Shaping a minibinder against a cyanobacterial AIG2-like protein

How does a small helical protein hold on to a surface that mixes exposed backbone, acidic side chains and nonpolar patches? Polar groups give up water when they are covered and need partners in return, while nonpolar groups need a close fit. That is the problem at this site on a gamma-glutamylcyclotransferase AIG2-like domain-containing protein from Cyanophyceae.

Here is the target, which may be one domain of the full protein: MLEKLRVFVYGTLKPGEANYQGYCAAQIINTERAFTFGTLYALPAGYPAMTWGETPVHGYIYEFADPTILIHLDELEDYYPSAPPENNLYNRHQIEVFRYPTSPKRPKDLQSLGYAWAYIMDDHKIQQLGGQLLPDGWWSGCNLTLEINESKLQ

And here is the 93-residue binder we start from: SVFKGFNIEKFNELRARALPRLLAYVKEKGIKLTEAKINKGLQKIQAKAVLEPDLSDEEYYKPFVGIFRRLDNLSEDTGQEMVDIVFEEARKL

In silico complex, binder last:
Amino acid sequence: MLEKLRVFVYGTLKPGEANYQGYCAAQIINTERAFTFGTLYALPAGYPAMTWGETPVHGYIYEFADPTILIHLDELEDYYPSAPPENNLYNRHQIEVFRYPTSPKRPKDLQSLGYAWAYIMDDHKIQQLGGQLLPDGWWSGCNLTLEINESKLQ
Amino acid sequence: SVFKGFNIEKFNELRARALPRLLAYVKEKGIKLTEAKINKGLQKIQAKAVLEPDLSDEEYYKPFVGIFRRLDNLSEDTGQEMVDIVFEEARKL
Repeated sequence: MLEKLRVFVYGTLKPGEANYQGYCAAQIINTERAFTFGTLYALPAGYPAMTWGETPVHGYIYEFADPTILIHLDELEDYYPSAPPENNLYNRHQIEVFRYPTSPKRPKDLQSLGYAWAYIMDDHKIQQLGGQLLPDGWWSGCNLTLEINESKLQ
Repeated sequence: SVFKGFNIEKFNELRARALPRLLAYVKEKGIKLTEAKINKGLQKIQAKAVLEPDLSDEEYYKPFVGIFRRLDNLSEDTGQEMVDIVFEEARKL
């Protein structure tokens, strides 16, 4: 019996971002905008990292019918469950995810969507990688590939 | 190591130099890697170099080969050739 797999995405796996089509689009059976509580950083190398915290981090919750997609996501995020956690760039955690309220005038009525997998980077690694806080809790990479290809090749 | 003294700007320049060469290499070999996957591999290499700055080039080599091989179950020889391209560009900086 295959159980549904739920993943919260906040970075390159979001719709319209670099890894969505290659890893997610064909496999998704449900998508909803959602948020969690953490702290989000932009890394100068052109991707984000979330760590623990109490501020909103915005993204999407995906459901997948085939749990083997997690193998491919782990490869993308360089996560090895048998390795010591300190040796992984990201580690996978179950985190609570919340639905956006239908009215902005009633924001204190948090509706939990339950738990989903998310890839978390430790604070000290984020600092060593030069992470810059994203106070709005939203990351976008929409222009990064063009800048790399055009500005660096001239 | 060849990365001694690299700041974030130098690592970004390394990726910008290496990416088009790696794209040309995989196209020549008929390897179906997207630009996004190759860039992810380069980002992982940068992360390891920044997080473990005291490793020698020899100590970086095998983990870097592993990073590229896992992008698409590539052969050992292919992984090595891709890593060699990265080291060649790093030596120029």

All the structures are computed, and each edit's effect is inferred from a prediction model's interface score, with nothing measured.

At the outset, the binder's first helix meets a target loop at Pro44 and Ala45. Its second helix runs past the target's Leu76, Tyr47 and Leu89 to a helix bearing Lys125, Gln128 and Leu129. From its third helix, Arg70 hydrogen-bonds to the target's Tyr80. Each variant is made from the best design so far, which we call the template, and is compared with it.

We begin with p.Leu51Gln, which ranks far lower than the template. Leu51, on the binder's second helix, lies against the target's Lys125, Gln128 and Leu129. With glutamine there, the model cannot place the binder with confidence. Even lysine and glutamine have nonpolar stems, so this patch probably suits a hydrocarbon better than an amide.

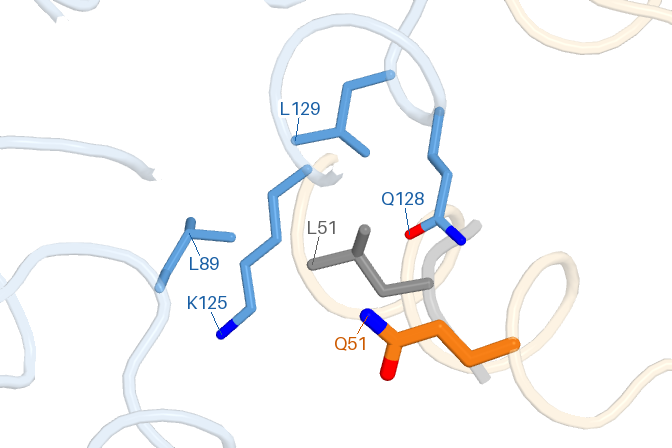
The p.Leu51Gln edit near target Leu89, Lys125, Gln128 and Leu129, with the old side chain gray, the new one orange and target residues blue. The close-ups each come from a single predicted structure, whose polar contacts are dashed; the description keeps to bonds found in a majority of the models.

The variant p.Lys40Tyr is predicted to impair binding severely. Lys40, also on the binder's second helix, rests against the target's Leu76, and the tyrosine version has no reliable docked position. A slim, flexible cation has become a broad, neutral ring, so either shape or charge could be responsible.

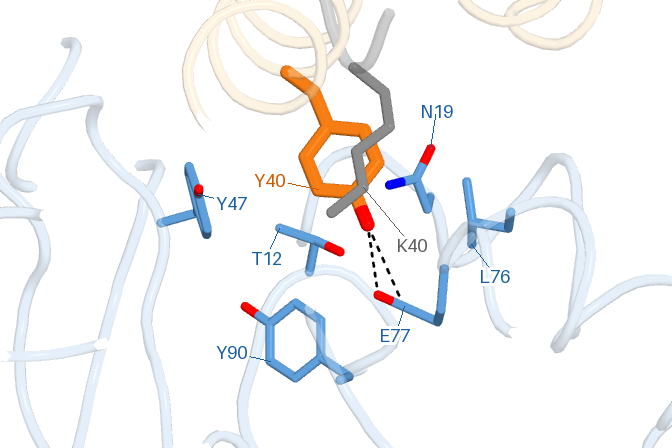
The p.Lys40Tyr edit with target Thr12, Asn19, Tyr47, Leu76, Glu77 and Tyr90.

With p.Ala47Asp, the design is far inferior by the score. The binder's Ala47 sets its methyl group against the target's Leu89, whereas aspartate leaves the placement uncertain. Pressing a larger, charged group onto a leucine would plausibly cost both room and hydration.

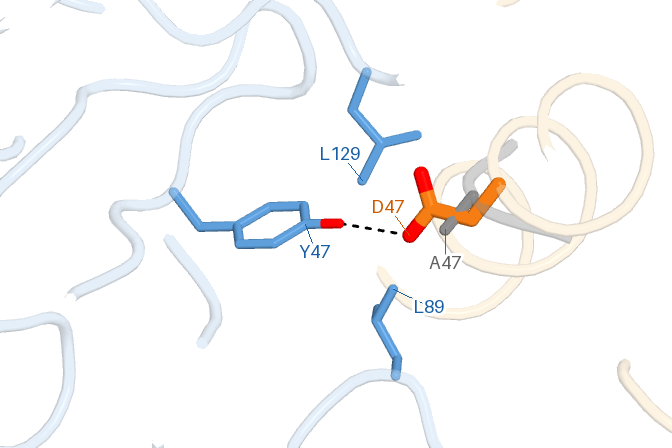
The p.Ala47Asp edit with target Tyr47, Leu89 and Leu129.

Next comes p.Lys37Phe, and it ranks higher. Lys37, on the binder's second helix, only grazes the target's Tyr23, but phenylalanine packs against it. Two aromatic rings can bury a good deal of nonpolar surface, which likely explains the gain. Elsewhere, the binder's Lys44 loses a hydrogen bond to the backbone of target Leu76. We carry Phe37 forward in the template.

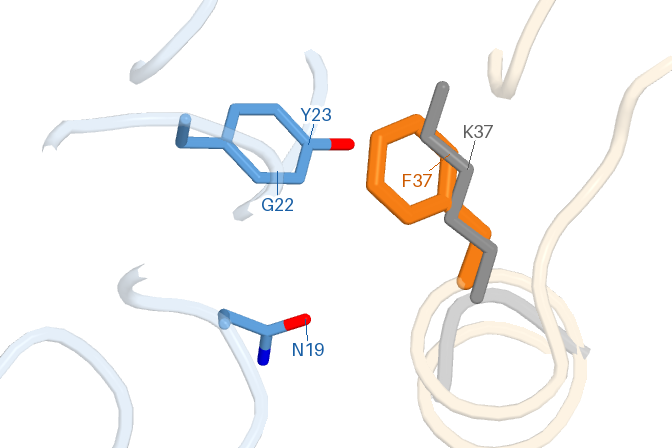
The p.Lys37Phe edit with target Asn19, Gly22 and Tyr23.

The edit p.Asn12Arg is predicted to impair binding. In this template Asn12, on the binder's first helix, makes only light contact with the target's Pro44 and Ala45, and arginine merely brushes Pro44. Meanwhile the binder's Arg15 loses its hydrogen bond to the backbone of target Ala45, so the cost may be indirect.

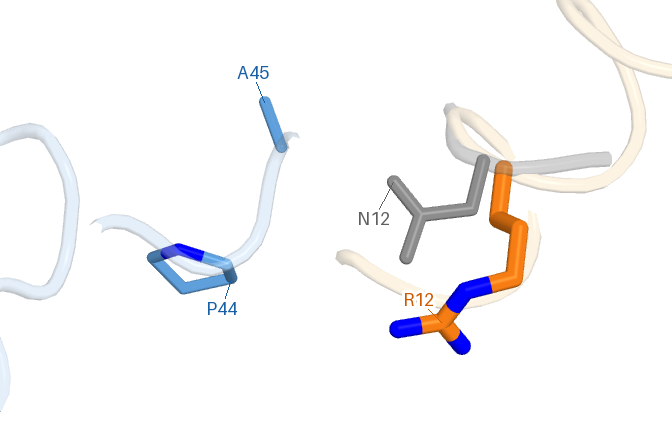
The p.Asn12Arg edit with target Pro44 and Ala45.

The variant p.Arg15Gln ranks lower. Arg15, on the binder's first helix, both lies against target Ala45 and hydrogen-bonds to its backbone, while glutamine hardly reaches that residue. An amide can donate hydrogen bonds too, but this shorter, neutral side chain seems unable to deliver one here.

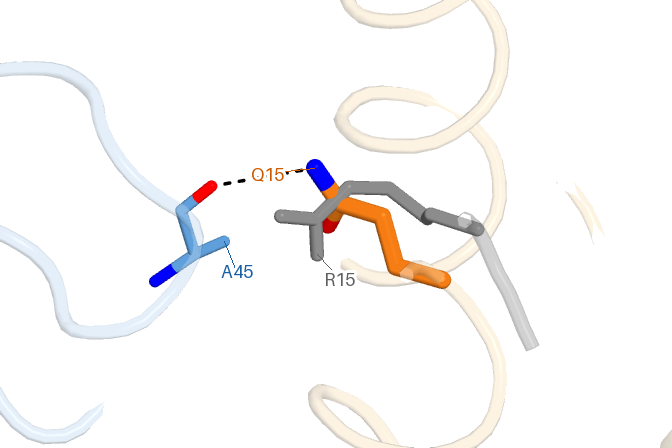
The p.Arg15Gln edit with target Ala45.

By the score, p.Asn12Ser is inferior. The binder's asparagine skims target Pro44 and Ala45, and serine keeps no consistent contact at all. Again the bond from binder Arg15 to the Ala45 backbone disappears. A larger and a smaller replacement thus share one side effect, suggesting that Asn12 helps hold its neighbor in position.

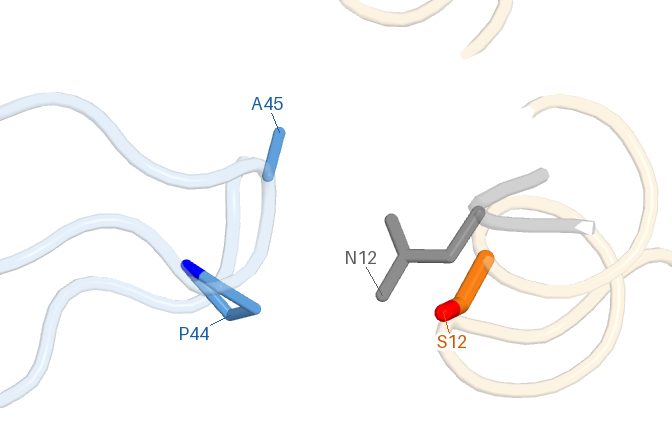
The p.Asn12Ser edit with target Pro44 and Ala45.

For p.Lys44His, the ranking is much lower. In the current template Lys44, on the binder's second helix, forms a salt bridge with target Glu77 and a hydrogen bond to its backbone, and packs against Glu77, Asp78 and Leu89. Histidine yields no dependable complex. Being shorter and mostly uncharged at neutral pH, it is probably a poor partner for this acidic stretch.

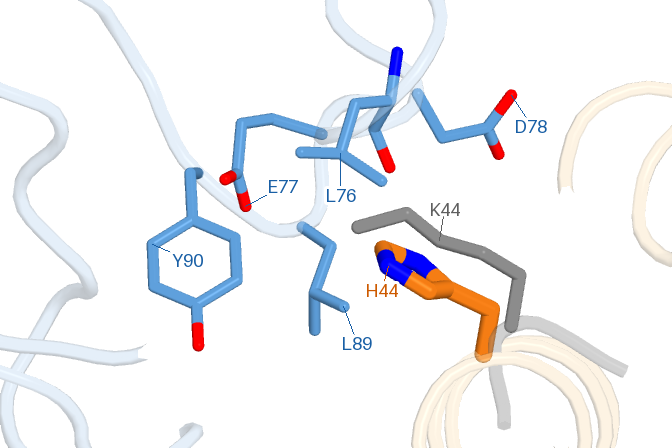
The p.Lys44His edit with target Leu76, Glu77, Asp78, Leu89 and Tyr90.

The variant p.Leu51His is predicted to impair binding greatly. The binder's leucine covers target Lys125, Gln128 and Leu129, and without it the model settles on no convincing arrangement. Histidine has comparable bulk but is flat and polar, so filling the space appears insufficient.

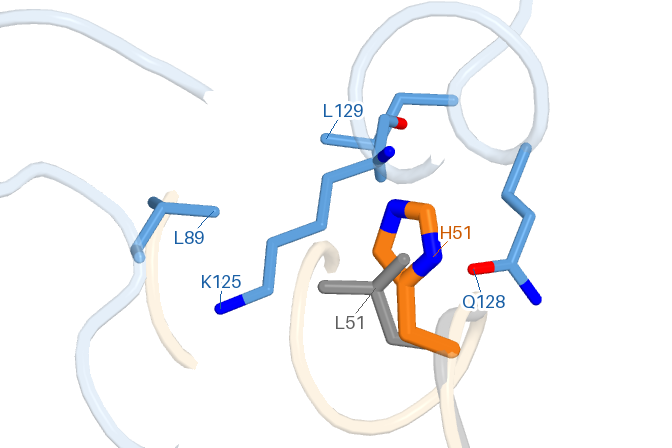
The p.Leu51His variant laid onto the template's pose, with target Leu89, Lys125, Gln128 and Leu129.

With p.Lys40Ile, the design ranks far lower. In this template the binder's Lys40 pairs with target Glu77 in a salt bridge as well as resting on Leu76. The isoleucine version cannot be docked with confidence. Although isoleucine might seem a natural neighbor for leucine, it lacks the reach and the charge, and the lysine probably needs those to serve both target residues.

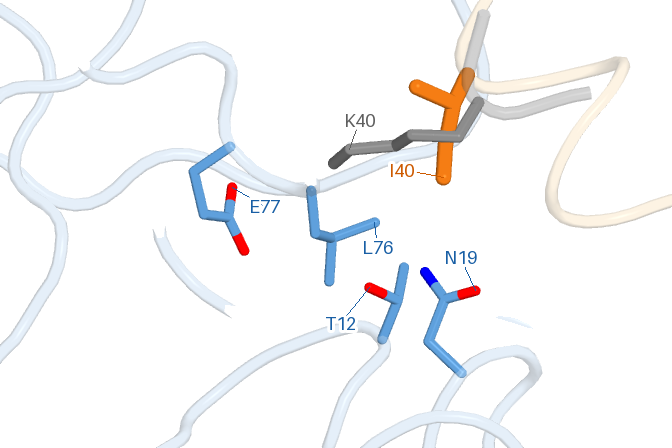
The p.Lys40Ile edit with target Thr12, Asn19, Leu76 and Glu77.

The edit p.Ala36Lys is far inferior by the score. Ala36, on the binder's second helix, sits against Ala18 in a target loop, and lysine leaves the binding mode unresolved. Contact between two alanines implies a close approach, likely too close for a long, charged chain.

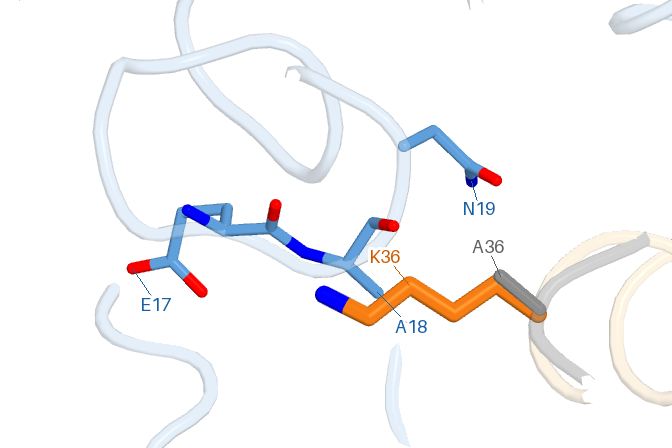
The p.Ala36Lys variant laid onto the template's pose, with target Glu17, Ala18 and Asn19.

We return to p.Lys40Tyr, now alongside Phe37, and it ranks much lower here too. The binder's lysine touches target Leu76 and pairs with Glu77, while tyrosine again gives no trustworthy placement. Both an aromatic and an aliphatic replacement have now fared badly, which points to the flexible cation they each remove.

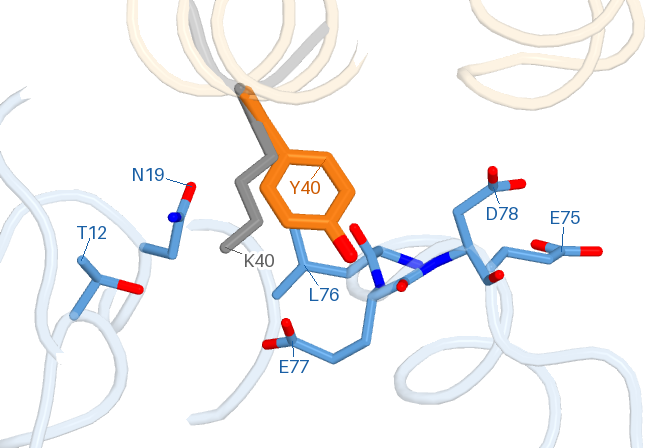
The p.Lys40Tyr variant laid onto the template's pose, with target Thr12, Asn19, Glu75, Leu76, Glu77 and Asp78.

The variant p.Leu51Ser is predicted to impair binding sharply. Where the binder's leucine spans target Lys125, Gln128 and Leu129, serine produces no well-defined complex. So small a residue is unlikely to clash, and the missing nonpolar surface is the more natural explanation.

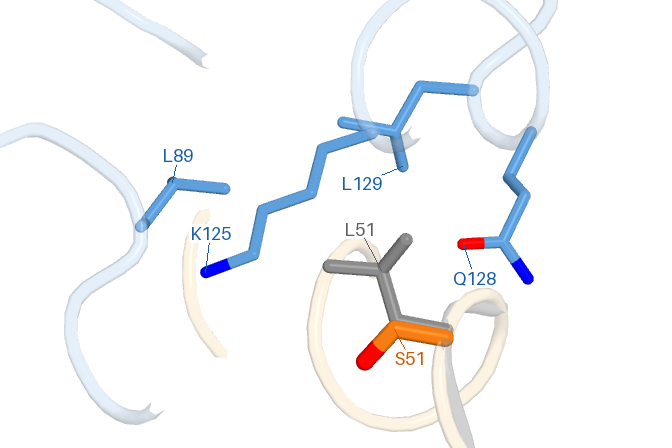
The p.Leu51Ser variant laid onto the template's pose, with target Leu89, Lys125, Gln128 and Leu129.

With p.Arg15Lys, the ranking is essentially unchanged. Lysine keeps the hydrogen bond to the backbone of target Ala45. It gives up arginine's packing against that residue, but the binder's Ile8 picks up a contact there. Taken with the glutamine result, this suggests that either long, positive donor will serve. The template retains arginine.

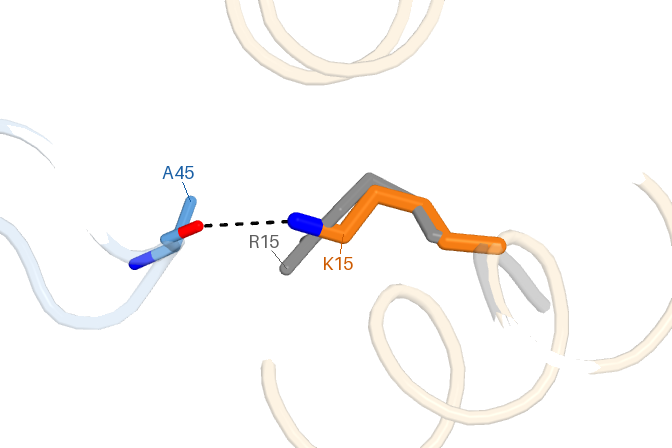
The p.Arg15Lys edit with target Ala45.

By the score, p.Leu51Arg is greatly inferior. The binder loses the leucine that packs against target Lys125, Gln128 and Leu129, and its position becomes uncertain. Arginine's stem evidently makes a poor substitute, and its charge near the target's Lys125 may add a penalty.

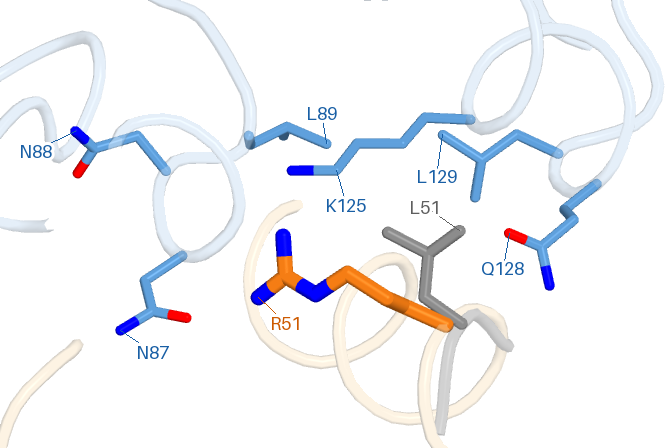
The p.Leu51Arg variant laid onto the template's pose, with target Asn87, Asn88, Leu89, Lys125, Gln128 and Leu129.

The variant p.Lys44Arg is predicted to improve binding. Like lysine, the binder's new arginine forms a salt bridge with target Glu77 and packs against Glu77, Asp78 and Leu89, although the hydrogen bond to the Glu77 backbone is gone. These contacts do not explain the gain by themselves. Perhaps the broad guanidinium group pairs better with the carboxylate, which would also fit the poor showing of histidine. Arg44 joins Phe37 in the template.

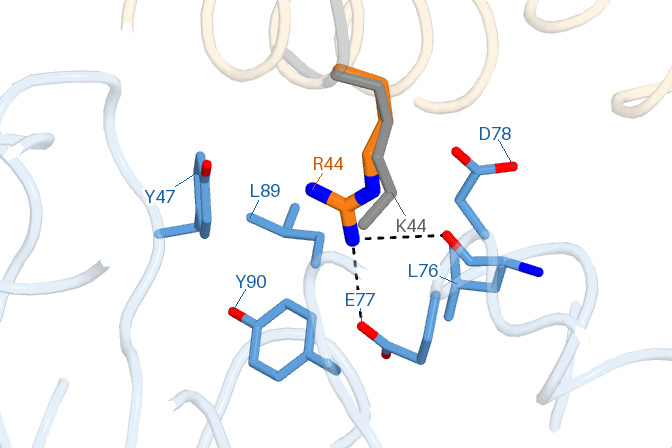
The p.Lys44Arg edit with target Tyr47, Leu76, Glu77, Asp78, Leu89 and Tyr90.

The edit p.Phe11Tyr is superior by the score. Phe11, on the binder's first helix, has no lasting contact with the target, whereas tyrosine packs against target Ala45, as the binder's Ile8 now does too. In exchange, binder Asn12 loses a hydrogen bond it makes in this template to the backbone of target Pro44, and binder Arg15 loses both its bond and its packing with Ala45. The added hydroxyl may shift how the helix meets the loop, with new packing outweighing those losses. We keep Tyr11.

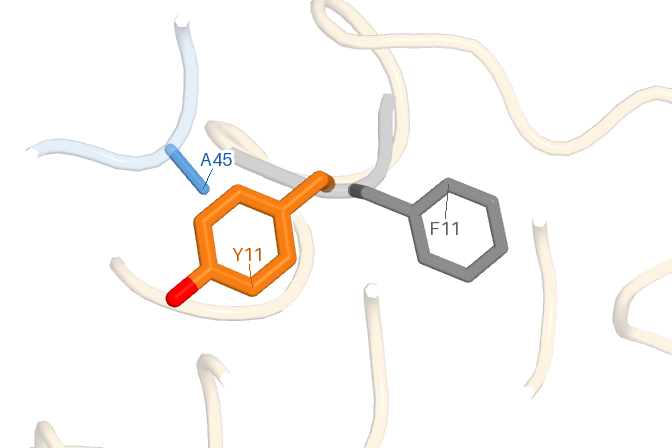
The p.Phe11Tyr edit with target Ala45.

The variant p.Leu51Asp ranks far lower. The binder's leucine still lies against target Lys125, Gln128 and Leu129, and aspartate gives no credible docking. One might expect a salt bridge to Lys125, but as with every polar replacement here, losing the hydrophobic contact seems to dominate.

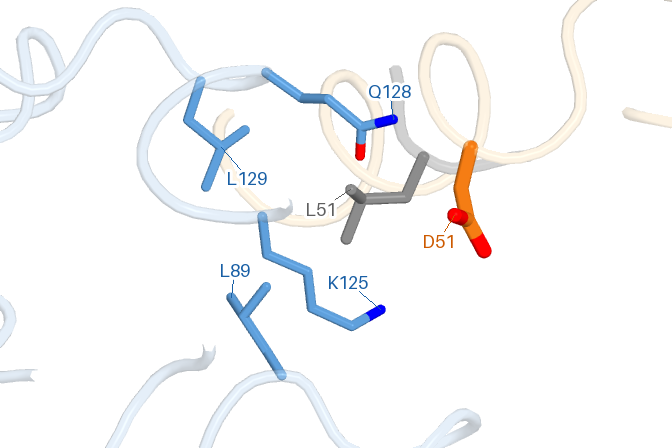
The p.Leu51Asp edit with target Leu89, Lys125, Gln128 and Leu129.

The best design overall is therefore p.Phe11Tyr + p.Lys37Phe + p.Lys44Arg, which ranks far higher than the start and has a confidently predicted interface.

Its sequence is: SVFKGFNIEKYNELRARALPRLLAYVKEKGIKLTEAFINKGLQRIQAKAVLEPDLSDEEYYKPFVGIFRRLDNLSEDTGQEMVDIVFEEARKL

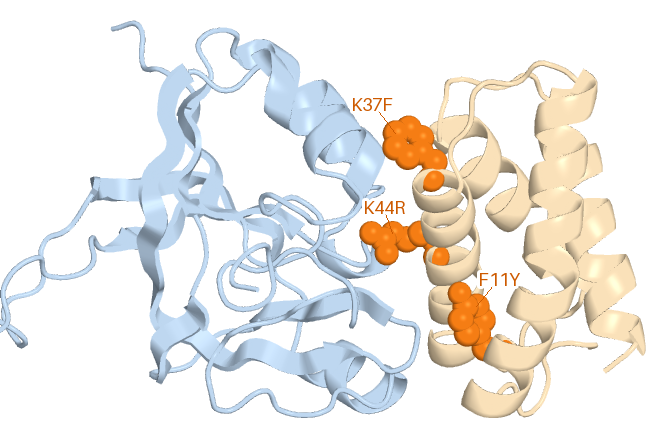
The whole final complex, with the target pale blue, the binder pale orange and the side chains that differ from the start as orange spheres.

So what does this target want? The predictions favor a second helix that carries most of the interface. Binder Leu51 supplies nonpolar cover for target Lys125, Gln128 and Leu129, though no other hydrophobic residue was compared. Phe37 offers an aromatic ring to target Tyr23. Small alanines suit binder positions 36 and 47, facing target Ala18 and Leu89 respectively, with one alternative tested at each. Target Glu77 is best met by long cations, with lysine at binder position 40 and arginine at 44.

On the binder's first helix, the predictions favor Tyr11 and Ile8 against the target's Pro44 and Ala45 loop. Asn12 and a long cation at 15 were preferred before Tyr11 arrived, but their present importance is untested. Other modelled binder contacts were never varied: Gln43 with the target's Ala45 backbone and Tyr47, Val50 with target Leu129, and Arg70, which forms a salt bridge with target Asp78 and hydrogen bonds to Tyr80 and the Tyr79 backbone.

The predictions disfavor polar or charged side chains at binder position 51, larger charged ones in place of the two alanines, and neutral replacements for the cations facing the target's Glu77.